Reading an antibody interface with a DUF1858 protein

The starting design is an antibody Fv that rests its heavy-chain and light-chain loops against helices and a loop of an archaeal DUF1858 domain-containing protein. Every structure and binding effect here is inferred by computation rather than observed.

The target: MAKKQAKEQKTEKKQKRKGITKDMLIGEVVSNYPEAVEVLFKHGIHCIGCPMTAYESLEVGCKVHGMKDEDIDKMVKEMNEAEAKK

The starting design: VH: EVQLVESGGGLVQPGGSLRLSCAASGFTIDDYTMHWVRQAPGKGLEWVASIIPRYGVTYYADSVKGRFTISADTSKNTAYLQMNSLRAEDTAVYYCARNDFRDFLNFGFDYWGQGTLVTVSS VL: DIQMTQSPSSLSASVGDRVTITCRASQSILNLLAWYQQKPGKAPKLLIYSASSLQSGVPSRFSGSRSGTDFTLTISSLQPEDFATYYCQQAYGYEDAMYTFGQGTKVEIK

This is the structural model for those sequences.
């Protein structure tokens, strides 16, 4: 009984902890992660309402704006932290 | 029920100014992208400007950039179009419209107002 | 700059006819295209989004398709209430070119 419930809760928490990743589409972030969108805006990603961003990943969009891999990883971490605080 | 109601159209001389309003009901504009689209008499549709009120993000067609300013007042659930330095070619019915920017698979404008006529003539 | 060219500019058809309207983009726009219907004195109404997806509440006689930069709106069996002007709209552009409408296709009954 208790062991089965703990396993199910662990599985659910593992799925919820997936969060935002750099291969996620910008449109997907805009649709589902409102606190993270403000982080995108702070890092200079302003065309959040442009339909084409629905086909660009965070990584691709950030590189177009001149961000290095290290900066992208830091931004994604900040995005996940912003969502966790809600 | 979703409604968009434009107002503020009228007759104005070239070089003049007008401010259009788009009063929204049945939804909060903070959750949507708001658009202005115009249609000259007997002509097709032309996108003018867009705003995402939640983030203050604005976009303008090249034909109006520098002359028109789109804005929003979330507390009044209203979007605005300030039109300055008006020209005869700005004569049109001005529609406001919306789309849900969170529905990234559907950028279609699902609701439109009735339009307000702006006539720029001497 | 993305231009959308509709053809034909106008057409006449009978109730029950299959009607086809074409919109060509001046460059690739993926499937970022919508179709609108506008009746005289009224605001446009969204019919199709993402090239082929039917908007909620729109009759199933309307359909959209894409072949490269050519997009097609089809009315499988024209009804009297389908008398209107139809516009395509690209949504591929960025910032000052974000949206462009085609010039319109007027559908007349008879």
């Amino acid at each position: 009984m208790a062991k089965k419930q703990a396993k199910e809760q662990k599985t659910e928490k593992k799925q919820k902890r997936k969060g935002i990743t750099k291969d996620m589409l910008i449109g997907e972030v805009v649709s589902n992660y409102p606190e993270a969108v403000e982080v995108l805006f702070k890092h200079g990603i302003h065309c959040i309402g442009c339909p084409m961003t629905a086909y660009e990943s965070l990584e691709v969009g950030c590189k177009v704006h001149g961000m290095k891999d290290e900066d992208i990883d830091k931004m994604v971490k900040e995005m996940n932290e912003a969502e966790a605080k809600k | 029920e979703v409604q968009l109601v434009e107002s503020g159209g009228g007759l104005v001389q070239p070089g003049g100014s007008l401010r259009l309003s788009c009063a929204a009901s049945g939804f909060t504009i903070d959750d949507y992208t708001m658009h202005w689209v115009r249609q000259a008499p007997g002509k097709g549709l032309e996108w003018v400007a867009s705003i995402i009120p939640r983030y203050g993000v604005t976009y303008y067609a090249d034909s109006v950039k520098g002359r028109f300013t789109i804005s929003a007042d979330t507390s009044k659930n209203t979007a605005y179009l300030q039109m300055n330095s008006l020209r005869a070619e700005d004569t049109a019915v001005y529609y406001c419209a919306r789309n849900d920017f969170r529905d990234f698979l559907n950028f279609g404008f699902d609701y439109w107002g009735q339009g307000t006529l702006v006539t720029v003539s001497s | 700059d993305i231009q959308m060219t509709q053809s034909p500019s106008s057409l006449s058809a009978s109730v029950g006819d299959r009607v086809t309207i074409t919109c060509r983009a001046s460059q690739s726009i993926l499937n970022l295209l919508a179709w609108y219907q506008q009746k005289p004195g009224k605001a446009p109404k969204l019919l199709i989004y993402s090239a082929s997806s039917l908007q909620s509440g729109v009759p199933s006689r309307f359909s959209g398709s894409r072949s490269g930069t050519d997009f097609t709106l089809t009315i499988s069996s024209l009804q009297p209430e389908d008398f209107a002007t139809y516009y395509c709209q690209q949504a591929y552009g960025y910032e000052d070119a974000m949206y462009t409408f085609g010039q319109g296709t007027k559908v007349e009954i008879k």

Numbering runs sequentially along each chain, not by an antibody scheme. Heavy-chain CDR-H2 covers the target helix from P34 to F41 and the loop from H46 to C50, while CDR-H3 reaches target G27 to S31, P51 and A54. Light-chain CDR-L1 and CDR-L3 gather around target P51, M52 and Y55. Each variant is compared with its parent, the best design so far.

Where does the heavy-chain D31L variant stand relative to the parent? It is predicted to be level. Neither aspartate nor leucine makes lasting contact with the target from this CDR-H1 position, which may be why the charge is dispensable.

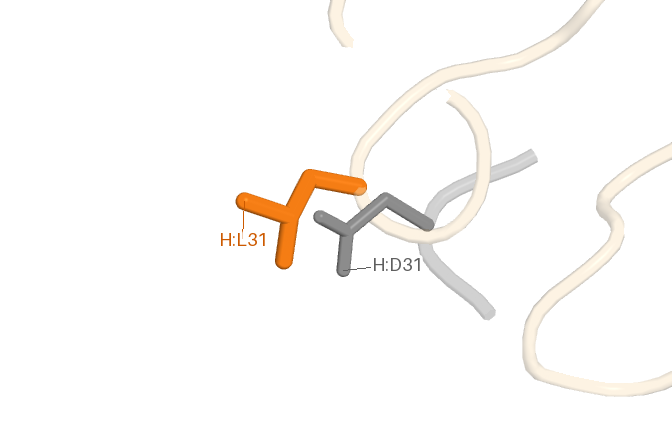
Heavy-chain D31L, with the old side chain gray and the new one orange; target residues, blue in these close-ups, are too distant to appear here. Dashes in these pictures mark polar contacts in a single prediction; the description keeps to bonds found in a majority of the models.

What is the expected outcome of light-chain A91F? Binding is probably unchanged, so the parent stays. Both residues lie against target P51, and the larger ring brings no evident gain. Nearby, light-chain Y94 lets go of target M52 and E56, and light-chain M98 of target P51.

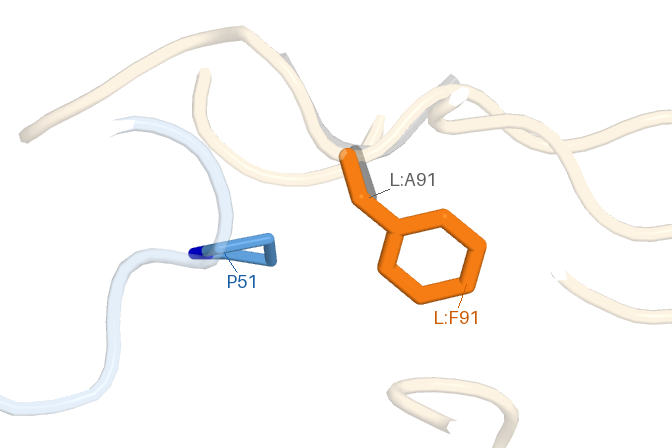
Light-chain A91F beside target P51, with the parent laid onto the new pose.

Would heavy-chain V57L disrupt binding? No, predicted binding looks undisturbed, though the edit is not kept. Valine in CDR-H2 touches target F41 and I48, whereas leucine retains only I48. Heavy-chain Y55 also loses its hydrogen bond to target P34, apparently at little net cost.

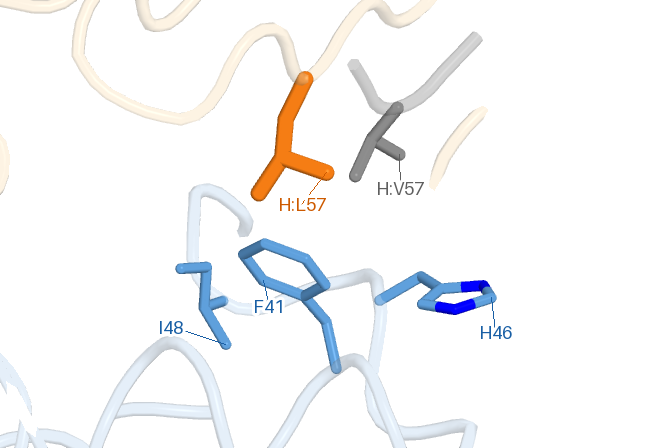
Heavy-chain V57L with target F41, H46 and I48.

Is the heavy-chain Y55S variant predicted to be the better binder? No, it is predicted worse. The tyrosine hydrogen-bonds to the backbone of target P34 and lies across V37, E38 and I48. Serine is probably too small to cover that patch, though the variant cannot be placed reliably on the target.

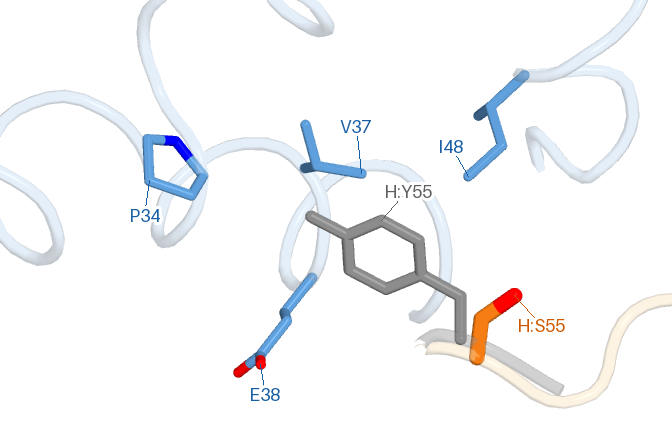
Heavy-chain Y55S laid onto the parent's pose, with target P34, V37, E38 and I48.

Does heavy-chain L105E represent an improvement? Yes, a predicted improvement, and this variant becomes the parent. Neither residue steadily touches the target, and heavy-chain Y59 and light-chain Y99 lose contact with target C50 and P51, respectively. Glutamate may suit this CDR-H3 position if it faces solvent, but the contacts do not explain the gain.

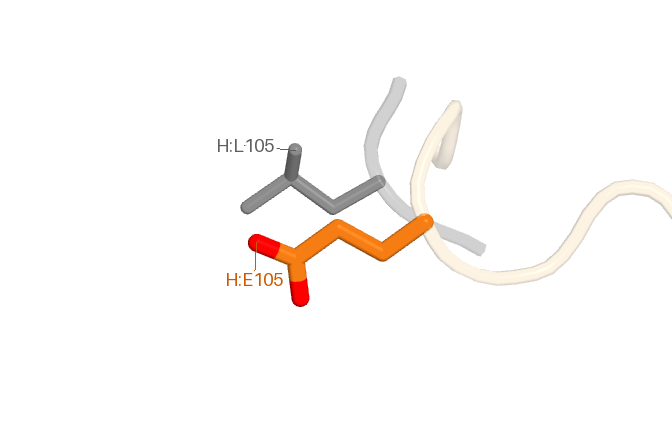
Heavy-chain L105E, with no target residue near enough to draw.

Does heavy-chain F104S hurt binding? Yes, predicted binding suffers. The CDR-H3 phenylalanine rests on target G27 and A54, while serine only grazes A54. These small target residues probably leave a surface that needs a broad ring to cover it.

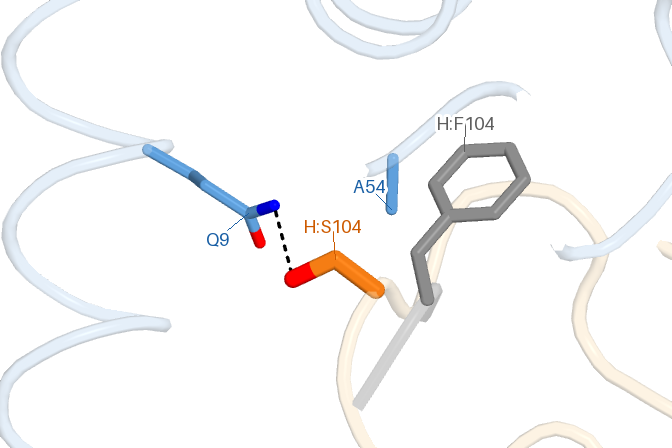
Heavy-chain F104S with target Q9 and A54, the parent laid onto the new pose.

Where does light-chain M98W stand against the parent? It is predicted to fall far behind. The flexible CDR-L3 methionine fits against target C50 and P51. A bulky, rigid tryptophan may not fit there, but with no trustworthy placement for the variant, crowding remains an inference.

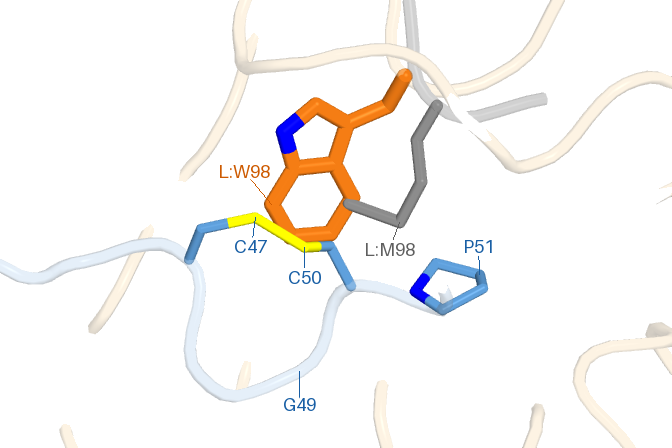
Light-chain M98W with target C47, G49, C50 and P51.

What should we expect from light-chain E95I? Binding is predicted to diminish. Glutamate and isoleucine both touch target C47, and heavy-chain F104 even gains contact with target E28. The contacts leave the decline unexplained, though the lost charge or added branching could affect CDR-L3.

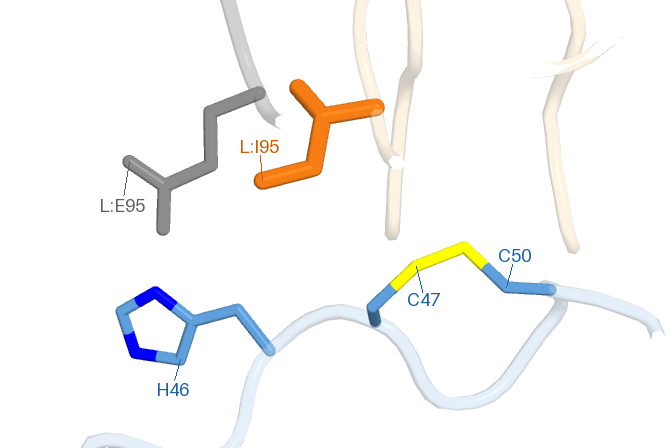
Light-chain E95I with target H46, C47 and C50.

Would light-chain Y94V disrupt binding? Yes, modelled binding is weakened. Tyrosine touches target C47 in this parent, and valine touches both C47 and C50. The extra contact does not compensate, perhaps because valine lacks the reach and polar tip of tyrosine.

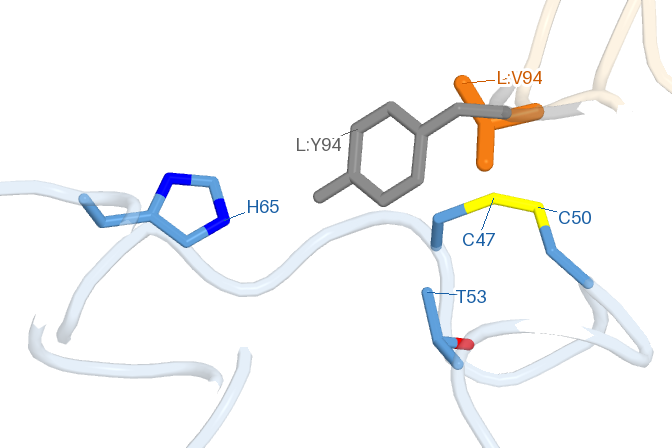
Light-chain Y94V with target C47, C50, T53 and H65.

Is the light-chain Y92G variant predicted to bind better? Yes, it is predicted better, and the edit is carried forward. Tyrosine leans on target M52, which glycine merely brushes. Light-chain N31 loses its hydrogen bond to target Y55, but heavy-chain F104 gains packing and a backbone hydrogen bond there, and heavy-chain F107 reaches target A54. Removing the ring may let CDR-H3 settle closer.

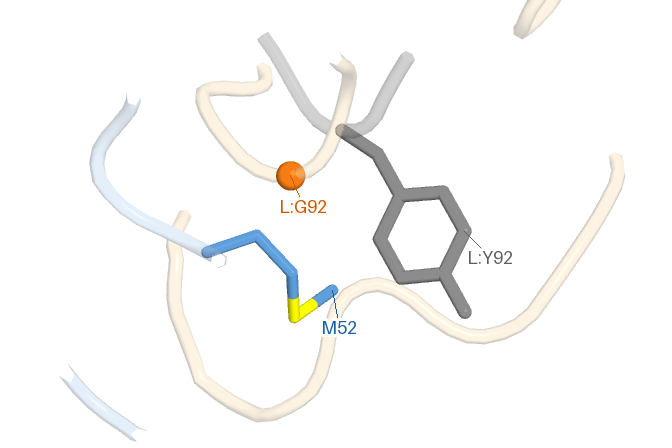
Light-chain Y92G beside target M52.

Is heavy-chain F104Y an improvement? No, predicted binding is neither better nor worse, and phenylalanine stays. Both rings cover target G27, E28, A54 and Y55, and the backbone hydrogen bond persists. The ring seems to do the work, with the hydroxyl adding little.

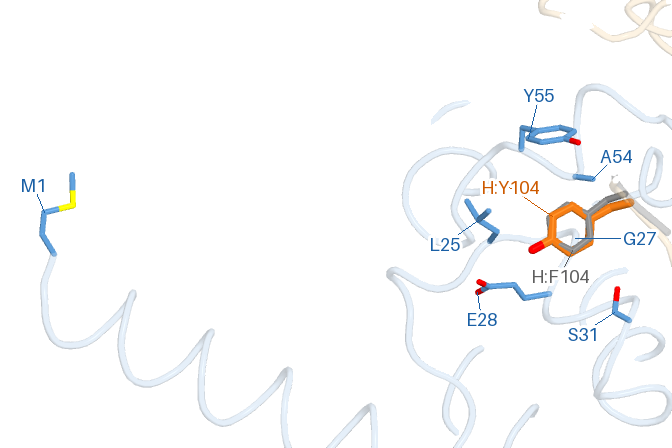
Heavy-chain F104Y among target residues including G27, E28, A54 and Y55.

Does light-chain G92K hurt binding? Yes, predicted binding suffers greatly. Lysine makes fuller contact with target M52, but heavy-chain Y59, heavy-chain F107 and light-chain L32 lose their packing against target G49, A54 and P51, respectively. A long, charged side chain here may unseat the surrounding interface.

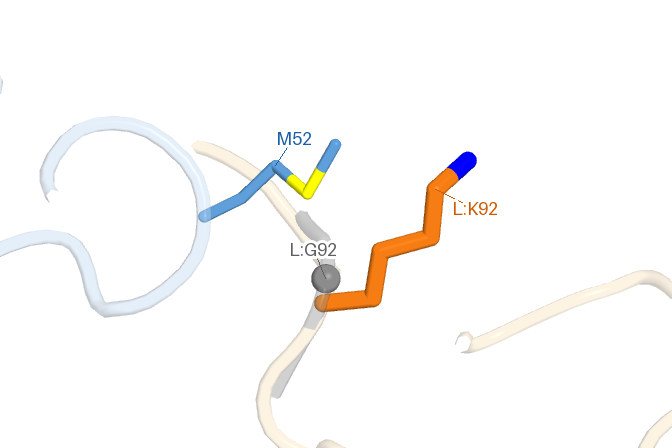
Light-chain G92K beside target M52.

How does light-chain L32V compare with the parent? It is predicted to trail. The CDR-L1 leucine spans target P51, M52 and Y55, while valine reaches only Y55. Being one carbon shorter probably costs it the hydrophobic proline and methionine surface.

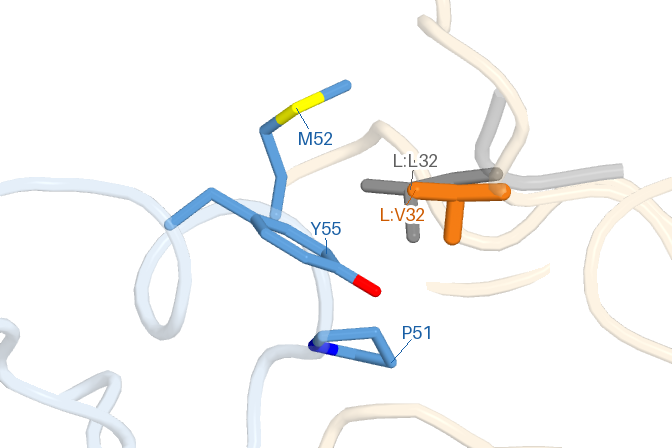
Light-chain L32V with target P51, M52 and Y55.

What is the expected effect of light-chain Y94K? Binding is probably unchanged, and tyrosine is retained. In this parent it touches target C47 and M52 and hydrogen-bonds to E56. Lysine keeps that packing and forms a salt bridge with E56, suggesting that a long side chain with a suitable polar end can stand in for the ring.

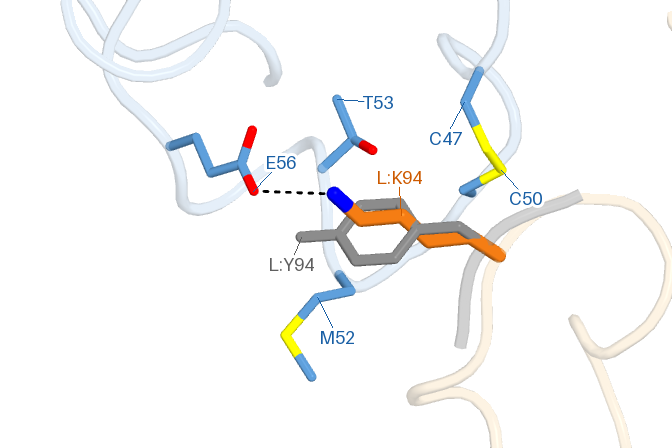
Light-chain Y94K with target C47, C50, M52, T53 and E56.

Would light-chain Y49D disrupt binding? No, it enhances predicted binding and is kept. This framework position makes no lasting target contact before or after. Heavy-chain Y59 gains a hydrogen bond to the backbone of target I48, while heavy-chain F107 loses target A54. The benefit may be indirect, and these shifts do not establish its cause.

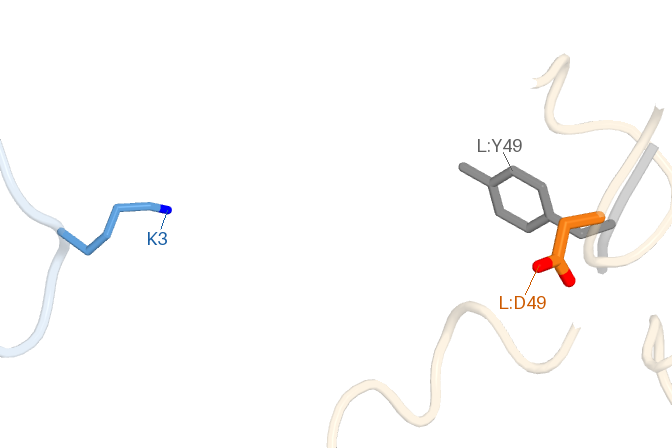
Light-chain Y49D with target K3.

Is the light-chain G92A variant predicted to be the better binder? No, it is predicted worse. Both residues only skim target M52, while heavy-chain I52 gains contact with target I48 and light-chain Y99 loses target P51. Since tyrosine, lysine and alanine all trail glycine, this position probably benefits from empty space or from glycine's backbone freedom.

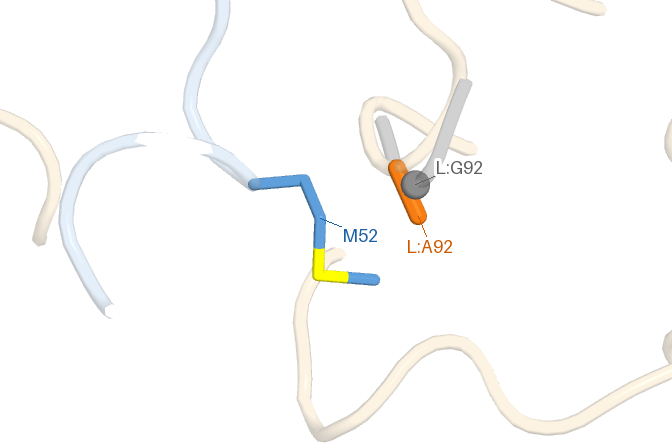
Light-chain G92A beside target M52.

The best design carries heavy-chain L105E with light-chain Y92G and Y49D. It is predicted to bind far better than the start, with moderate confidence in the modelled interface.

The final design: VH: EVQLVESGGGLVQPGGSLRLSCAASGFTIDDYTMHWVRQAPGKGLEWVASIIPRYGVTYYADSVKGRFTISADTSKNTAYLQMNSLRAEDTAVYYCARNDFRDFENFGFDYWGQGTLVTVSS VL: DIQMTQSPSSLSASVGDRVTITCRASQSILNLLAWYQQKPGKAPKLLIDSASSLQSGVPSRFSGSRSGTDFTLTISSLQPEDFATYYCQQAGGYEDAMYTFGQGTKVEIK

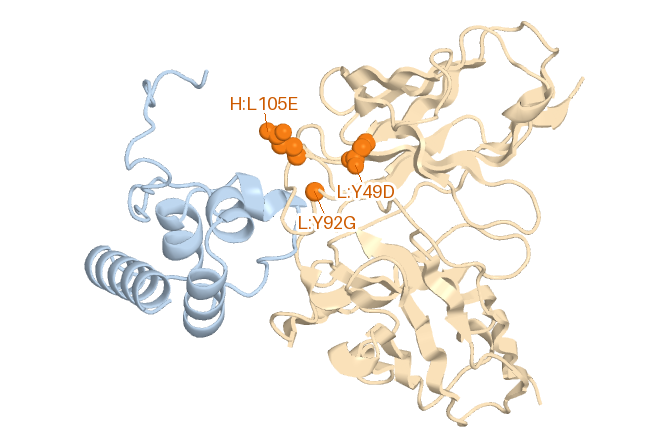
The final complex, with the target pale blue, the binder pale orange and side chains that differ from the start as orange spheres.

So what does this target want from a binder? The predictions favor aromatic rings against its helices: tyrosine at heavy-chain 55, and phenylalanine or tyrosine at heavy-chain 104. Heavy-chain Y59 hydrogen-bonds to the backbone of the target loop, though no variant tests it. Around target P51, they favor leucine at light-chain 32, methionine at 98 and glycine at 92. Light-chain 94 does best with a long side chain able to pair with target E56, and glutamate beats isoleucine at light-chain 95. Outside the direct contacts, acidic residues are favored at heavy-chain 105 and light-chain 49, for uncertain reasons. The predictions argue against shrinking the heavy-chain rings at 55 and 104 to serine, placing valine at light-chain 32 or 94, putting tryptophan at light-chain 98, or adding a side chain at light-chain 92.